Scientist: The target is a bacterial Cupin 2 conserved barrel domain-containing protein, possibly a single domain of it: MNLVKITAGPDGKSLFQDTPITLTDKGKFGRFSDLQVVPGFMFREASADYASGWHVVPNPVYLIFLSGQVEITVGTGEKRVFGAGSVIYADDMVGEGHSTRSVSSDPVQSILINLPVKA

The starting design is an antibody Fv: VH: EVQLVQSGAEVKKPGSSVKVSCKASGYTLSDYPISWVRQAPGQGLEWMGEILLMWDTIYYAQKFQGRVTITADESTSTAYMELSSLRSEDTAVYYCARGHPEDNFVLGYWGQGTLVTVSS VL: NFMLTQPHSVSESPGKTVTISCTRSSGSITSGFVQWYQQRPGSAPTTVIYRDSNRASGVPDRFSGSIDSSSNSASLTISGLKTEDEADYYCQSYDGRVKTFVFGGGTKLTVL

Backbone model:
């Protein structure tokens, strides 16, 4: 199970990091990660013509995509397309940030989990 | 067409407050950050703060922390900047500016400016 | 916070080339993109260059932006100067550590 992280590198440019989620066998119930305690979550729907522009996140955030597709561009210039089943963790709170645009004809539906800023 | 239309000029006494409005049209107010920038007569541009409605977040320049309050009313598509404890050096043109659609660190659209004169 | 330093004024003759510098006081100029704004008297600023070197819509190709990492600076270059280019020019970058937009002090361009 892959988590894509968006983080600022030492030069202030955000980058993608593919991060495997460790899952532990729990028998007939399946395989589980460690428990993650979060403040809450929101459902989001973005239009098919959505474009964020370049920005940083003010706090760490999980983005869980349910439908539609977005293209994300990071500070290194790398682009990736994310759709249903993609899990992103973004904490590029400094530097140039990243840019997101819809690339599907259907609205993009997602869950956002805002995390508190550490320290 | 994106437009930012600000409230009219104001004359204020020292110690009072001013609240400048910035009505946005041609887009949904929460889609982009709104910054407030001022310019004293004959002087340069000075950033005061921004509101990021999507993130429920407001940042203030340190110089104005405690004196400036930035708010917005999404139902009227209007952002506000209130500056309190006015002094003569607060005489300036106050601009609202919206983030550029390609890069929110670029102030791509500007209001016409609101002259605030603080005189005793 | 870092500061952006610009010359107070520059002047040059019509048809010539002028370069306006913008030097960052601490941290790398490449840590954030540099924007350039033009402001004519009595008007709001308008974007001429964004993201270091991109021209805003409607801006003539005689305007260009560049970065010099070795001097930790950005530059706005205007070639083929016209009298209509006479304005104040501001560079701007973002300080993500303190969540602040930073403007240079501004440069008055006079076209003689």

How does it sit on the target?

Colleague: Every structure and outcome here comes from prediction, with no binding measured. Numbering runs sequentially along each chain, not by an antibody scheme.

CDR-H3 lies along a target loop. VH Pro101 makes a backbone hydrogen bond with target Gly53, VH Glu102 and Asn104 do so with target Trp54, and VH Asp103 and Phe105 rest against the same loop. In CDR-H2, VH Met54 meets target Arg44, and VH Trp55 covers target Val57, Pro58 and Val61. VL Phe33, Arg51 and Lys99 reach target Glu96, Trp54 and Met93, respectively.

Scientist: The first round is VH Phe105→Ile, replacing a ring that lies against target Trp54, His55 and Val56. What happens?

Colleague: It underperforms in silico, so the start remains the working design. The variant cannot be placed reliably on the target. Isoleucine may fit this loop less well than a flat ring, but there are no contacts to confirm that.

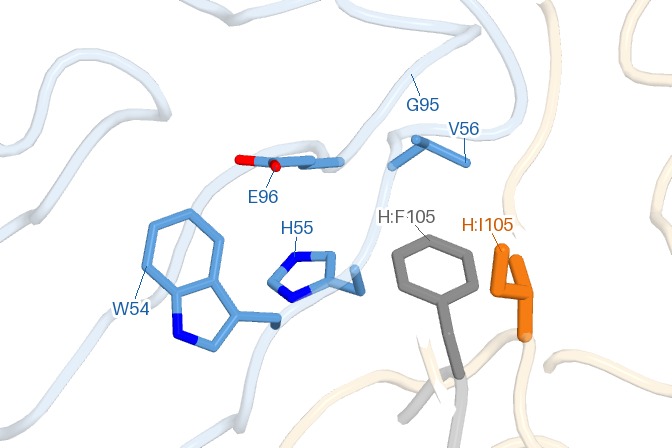
VH Phe105→Ile, with the old side chain gray, the new one orange, and target Trp54, His55, Val56, Gly95 and Glu96 blue. The close-ups each come from a single predicted structure, whose polar contacts are dashed; the discussion ignores those that don't recur across predictions.

Scientist: VL Ser31, in CDR-L1, has no consistent contact with the target. What about Ser31→Tyr?

Colleague: The calculation puts the two about level, and serine stays. Tyrosine just grazes target Asp11, probably too lightly to matter.

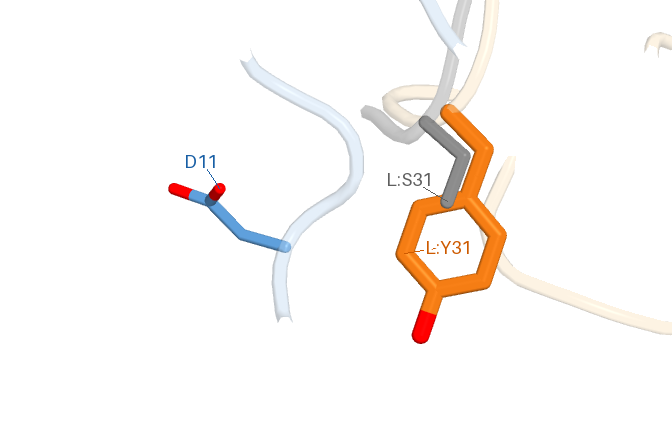
VL Ser31→Tyr, shown with target Asp11.

Scientist: In CDR-L2, VL Arg51 leans on target Trp54. How does Arg51→Met fare?

Colleague: It is inferior by the score and is not kept. No dependable pose emerges, so the reason is uncertain. Arginine's flat, positively charged tip suits the face of an aromatic ring, and methionine may be a poor substitute for it.

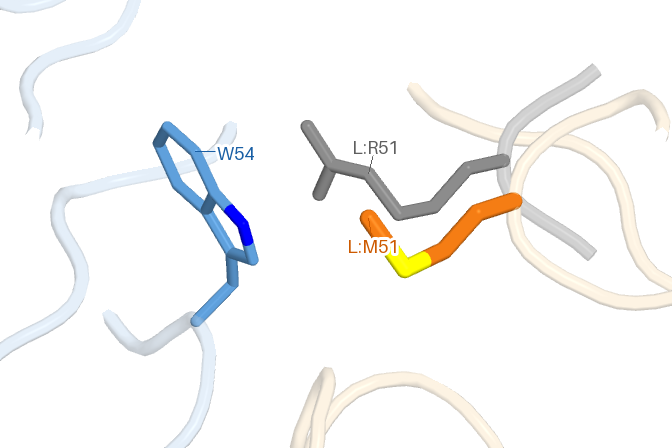
VL Arg51→Met, shown with target Trp54.

Scientist: And VL Phe33→His, in CDR-L1, where the phenylalanine sits against target Glu96?

Colleague: The calculation favors it, and VL His33 enters the working design. The histidine only brushes target Glu96, so the contacts alone don't explain the gain. Plausibly, a polar ring that can donate a hydrogen bond is a better neighbor for a carboxylate than a nonpolar ring is.

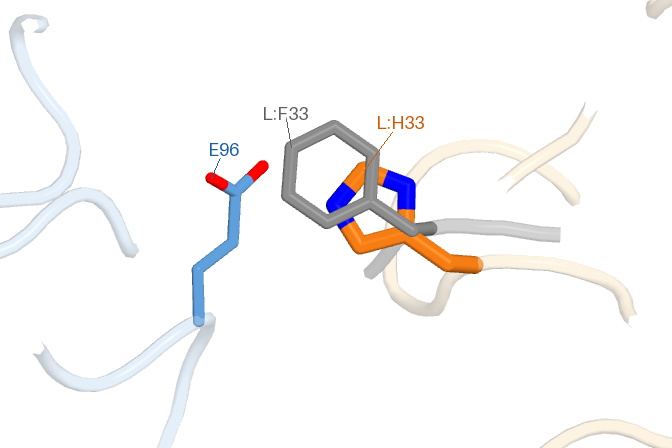
VL Phe33→His, shown with target Glu96.

Scientist: VH Trp55→Asn changes the residue covering target Val57, Pro58 and Val61. How does that compare?

Colleague: It underperforms by a wide margin in silico, and tryptophan stays. The prediction settles on no trustworthy arrangement. Those valines and the proline form a hydrophobic patch, which a broad indole can shield from water and a small, polar asparagine presumably cannot.

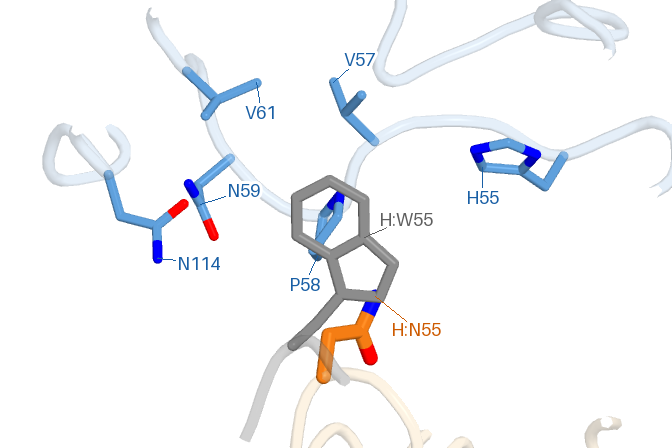
VH Trp55→Asn, shown with target His55, Val57, Pro58, Asn59, Val61 and Asn114.

Scientist: Back in CDR-H3, VH Asp103 rests on target Trp54. What does Asp103→Ile do?

Colleague: The mutation is disfavored by the calculation and is dropped. Isoleucine still meets target Trp54, but its surroundings shift. VH Phe105 leaves target His55 and Val56 for target Glu96, VL Arg51 trades target Trp54 for a salt bridge with that same glutamate, and VH Tyr59 settles on target Pro58. The new contacts apparently fail to make up for the packing lost along the target loop.

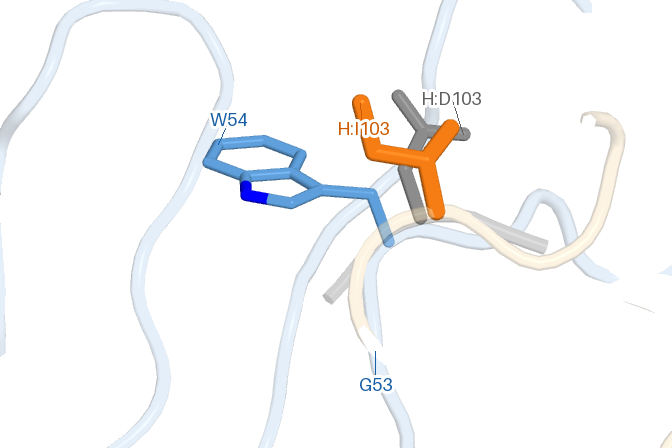
VH Asp103→Ile, shown with target Gly53 and Trp54.

Scientist: In the working design, VH Phe105 contacts target His55 and Val56. What comes of Phe105→Gly?

Colleague: That variant is far inferior by the score, so phenylalanine remains. Its position on the target is uncertain. Glycine removes the side chain and frees the backbone, which could loosen the stretch of CDR-H3 that pairs with the target.

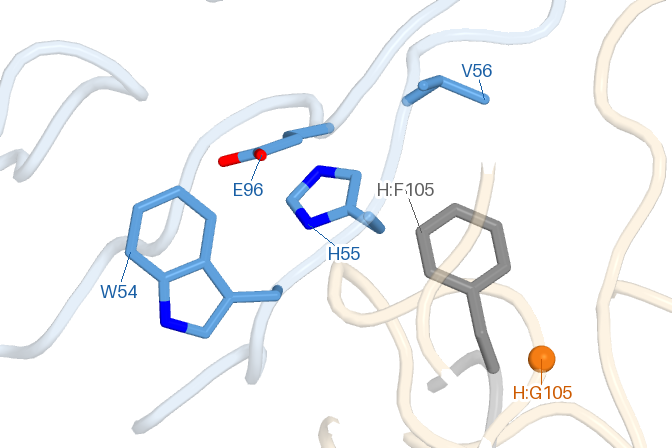
VH Phe105→Gly, laid onto the earlier design's pose, with target Trp54, His55, Val56 and Glu96.

Scientist: In CDR-L3, VL Gly96 makes only glancing contact with target Val94. How about Gly96→Ser?

Colleague: It strongly outperforms the working design in silico and is carried forward alongside VL His33. Serine nestles against target Val94 and hydrogen-bonds to the backbone of target Gly95. A small polar residue seems able to fill the gap and satisfy an exposed backbone group, and it may also steady the binder's loop.

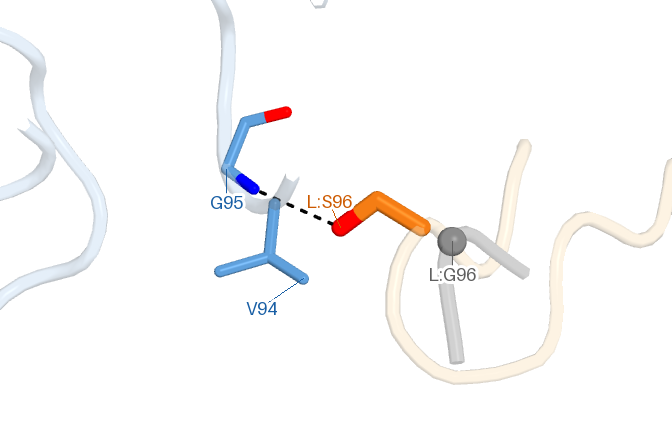
VL Gly96→Ser, shown with target Val94 and Gly95.

Scientist: VH Asn104 hydrogen-bonds to the backbone of target Ser52, pairs backbones with target Trp54 and touches target His55. What is the result of Asn104→His?

Colleague: The calculation disfavors it, and asparagine is retained. Histidine preserves all those interactions and adds packing against target Ser52, so the contacts don't account for the result. Perhaps the bulkier ring makes the same bonds with poorer geometry.

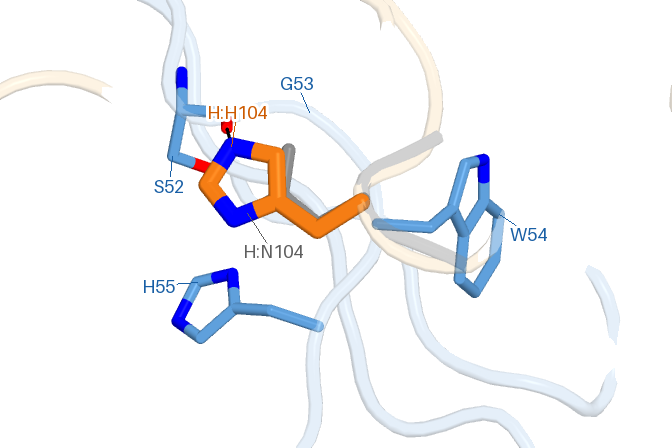
VH Asn104→His, shown with target Ser52, Gly53, Trp54 and His55.

Scientist: What about VH Phe105→Thr, with the ring still lying on target His55 and Val56 beforehand?

Colleague: By the score it is roughly a tie, and the working design keeps phenylalanine. Threonine merely skims target Trp54, which leaves the tie unexplained. An aromatic ring is evidently not essential in this setting. However, isoleucine and glycine appear in designs lacking VL Ser96, so the differences could reflect the background as well as the side chain.

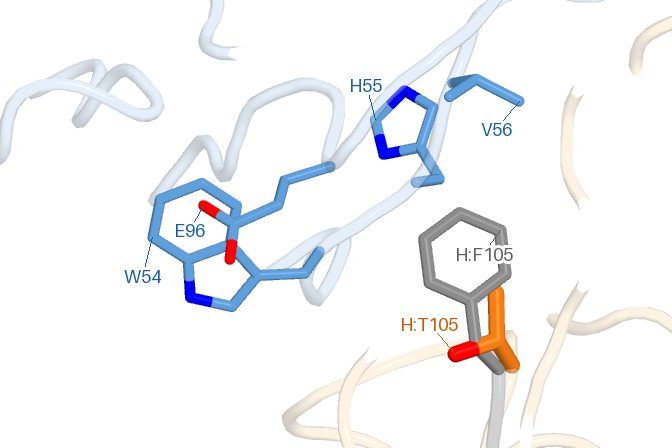
VH Phe105→Thr, shown with target Trp54, His55, Val56 and Glu96.

Scientist: VH Tyr59, in CDR-H2, lightly touches target Pro58. Where does Tyr59→Ile land?

Colleague: It is heavily disfavored by the calculation, so tyrosine stays. Isoleucine holds no lasting contact with the target. Elsewhere, VH Thr57 comes off target Pro58, and VL Lys99 loses its hydrogen bond to target Met93. This suggests that the tyrosine supports residues on both chains, a larger role than its own contact implies.

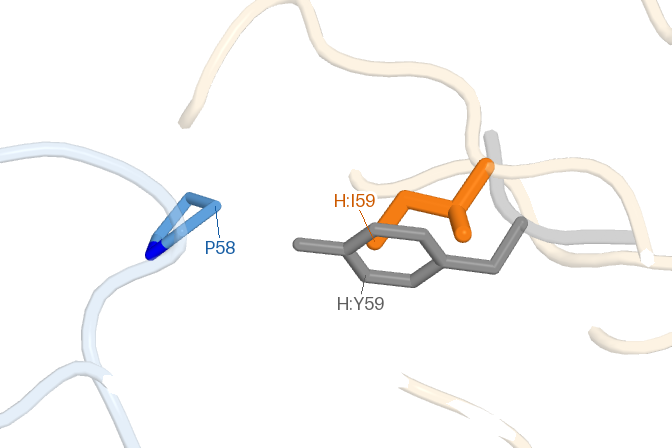
VH Tyr59→Ile, shown with target Pro58.

Scientist: In CDR-L3, VL Arg97 just reaches target Val94. How does the round with Arg97→Tyr go?

Colleague: The variant is superior by the score, and VL Tyr97 joins the working design. Tyrosine lies against target Val94, while VH Trp55 gains contact with target Asn59. An aromatic face likely suits the nonpolar valine better than a flexible, charged side chain does.

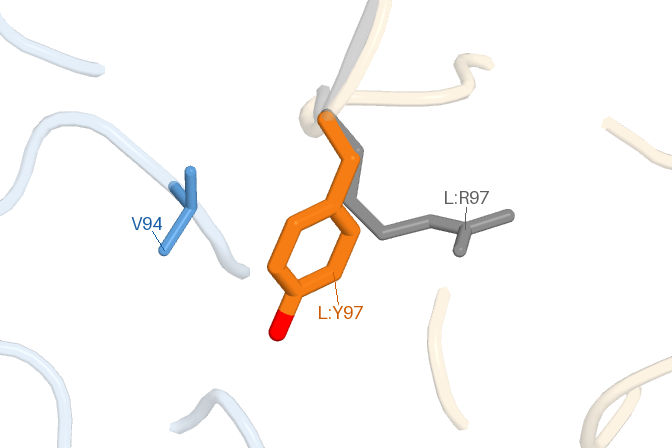
VL Arg97→Tyr, shown with target Val94.

Scientist: Nearby, VL Lys99 hydrogen-bonds to the backbone of target Met93. What follows from Lys99→Ser?

Colleague: It performs about equally in silico, and lysine is left in place. Serine has no persistent target contact, so the hydrogen bond appears to contribute little. Holding a long lysine still may cost about as much as the bond returns.

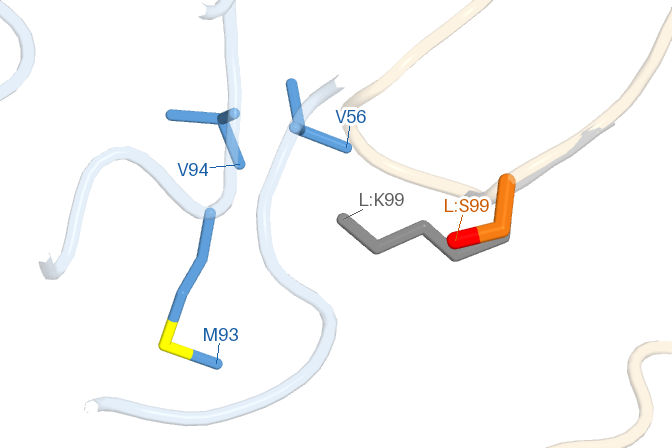
VL Lys99→Ser, shown with target Val56, Met93 and Val94.

Scientist: VL Ser96 touches target Val94 and bonds to the backbone of target Gly95. What happens with Ser96→Leu?

Colleague: It underperforms severely in silico, and serine stays. Leucine rests on target Gly95 without the hydrogen bond or the contact with target Val94. VL His33 also loses its packing against target Glu96, as does VH Trp55 against target Asn59. Since serine beats both glycine and leucine, the site seems to call for a small side chain that can hydrogen-bond.

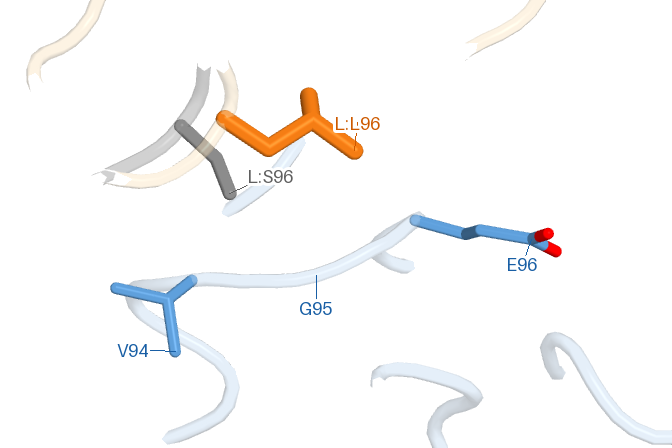
VL Ser96→Leu, shown with target Val94, Gly95 and Glu96.

Scientist: Which design ranks highest overall?

Colleague: The one carrying VL Phe33→His, Gly96→Ser and Arg97→Tyr, with VH unchanged: VH: EVQLVQSGAEVKKPGSSVKVSCKASGYTLSDYPISWVRQAPGQGLEWMGEILLMWDTIYYAQKFQGRVTITADESTSTAYMELSSLRSEDTAVYYCARGHPEDNFVLGYWGQGTLVTVSS VL: NFMLTQPHSVSESPGKTVTISCTRSSGSITSGHVQWYQQRPGSAPTTVIYRDSNRASGVPDRFSGSIDSSSNSASLTISGLKTEDEADYYCQSYDSYVKTFVFGGGTKLTVL

It is far superior to the start by the score, and its interface is predicted with confidence. In this complex, target Glu96 takes a hydrogen bond from VL His33 and forms a salt bridge with VL Arg51, which still lies against target Trp54.

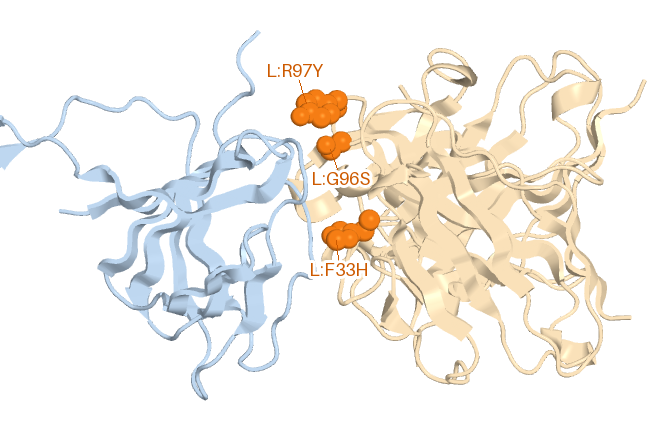
The whole final complex, with the target pale blue, the binder pale orange and the side chains that differ from the start as orange spheres.

Scientist: So what does this target want from a binder?

Colleague: The predictions favor a hold on two target loops. Along target Ser52 to Asn59, they favor backbone pairing by CDR-H3, with aspartate at VH 103 and asparagine at VH 104, arginine at VL 51 against target Trp54, and a large aromatic at VH 55 over the hydrophobic patch. Tyrosine at VH 59 appears to give support. VH 105 accepts phenylalanine or, in at least one background, threonine.

Along target Met93 to Glu96, they favor a polar ring at VL 33, a small hydrogen-bonding residue at VL 96 and an aromatic at VL 97. VL 31 and VL 99 look more permissive.

They argue against bulk at VL 96, a small polar residue at VH 55, methionine at VL 51, histidine at VH 104, glycine at VH 105, and isoleucine at VH 59, 103 or 105.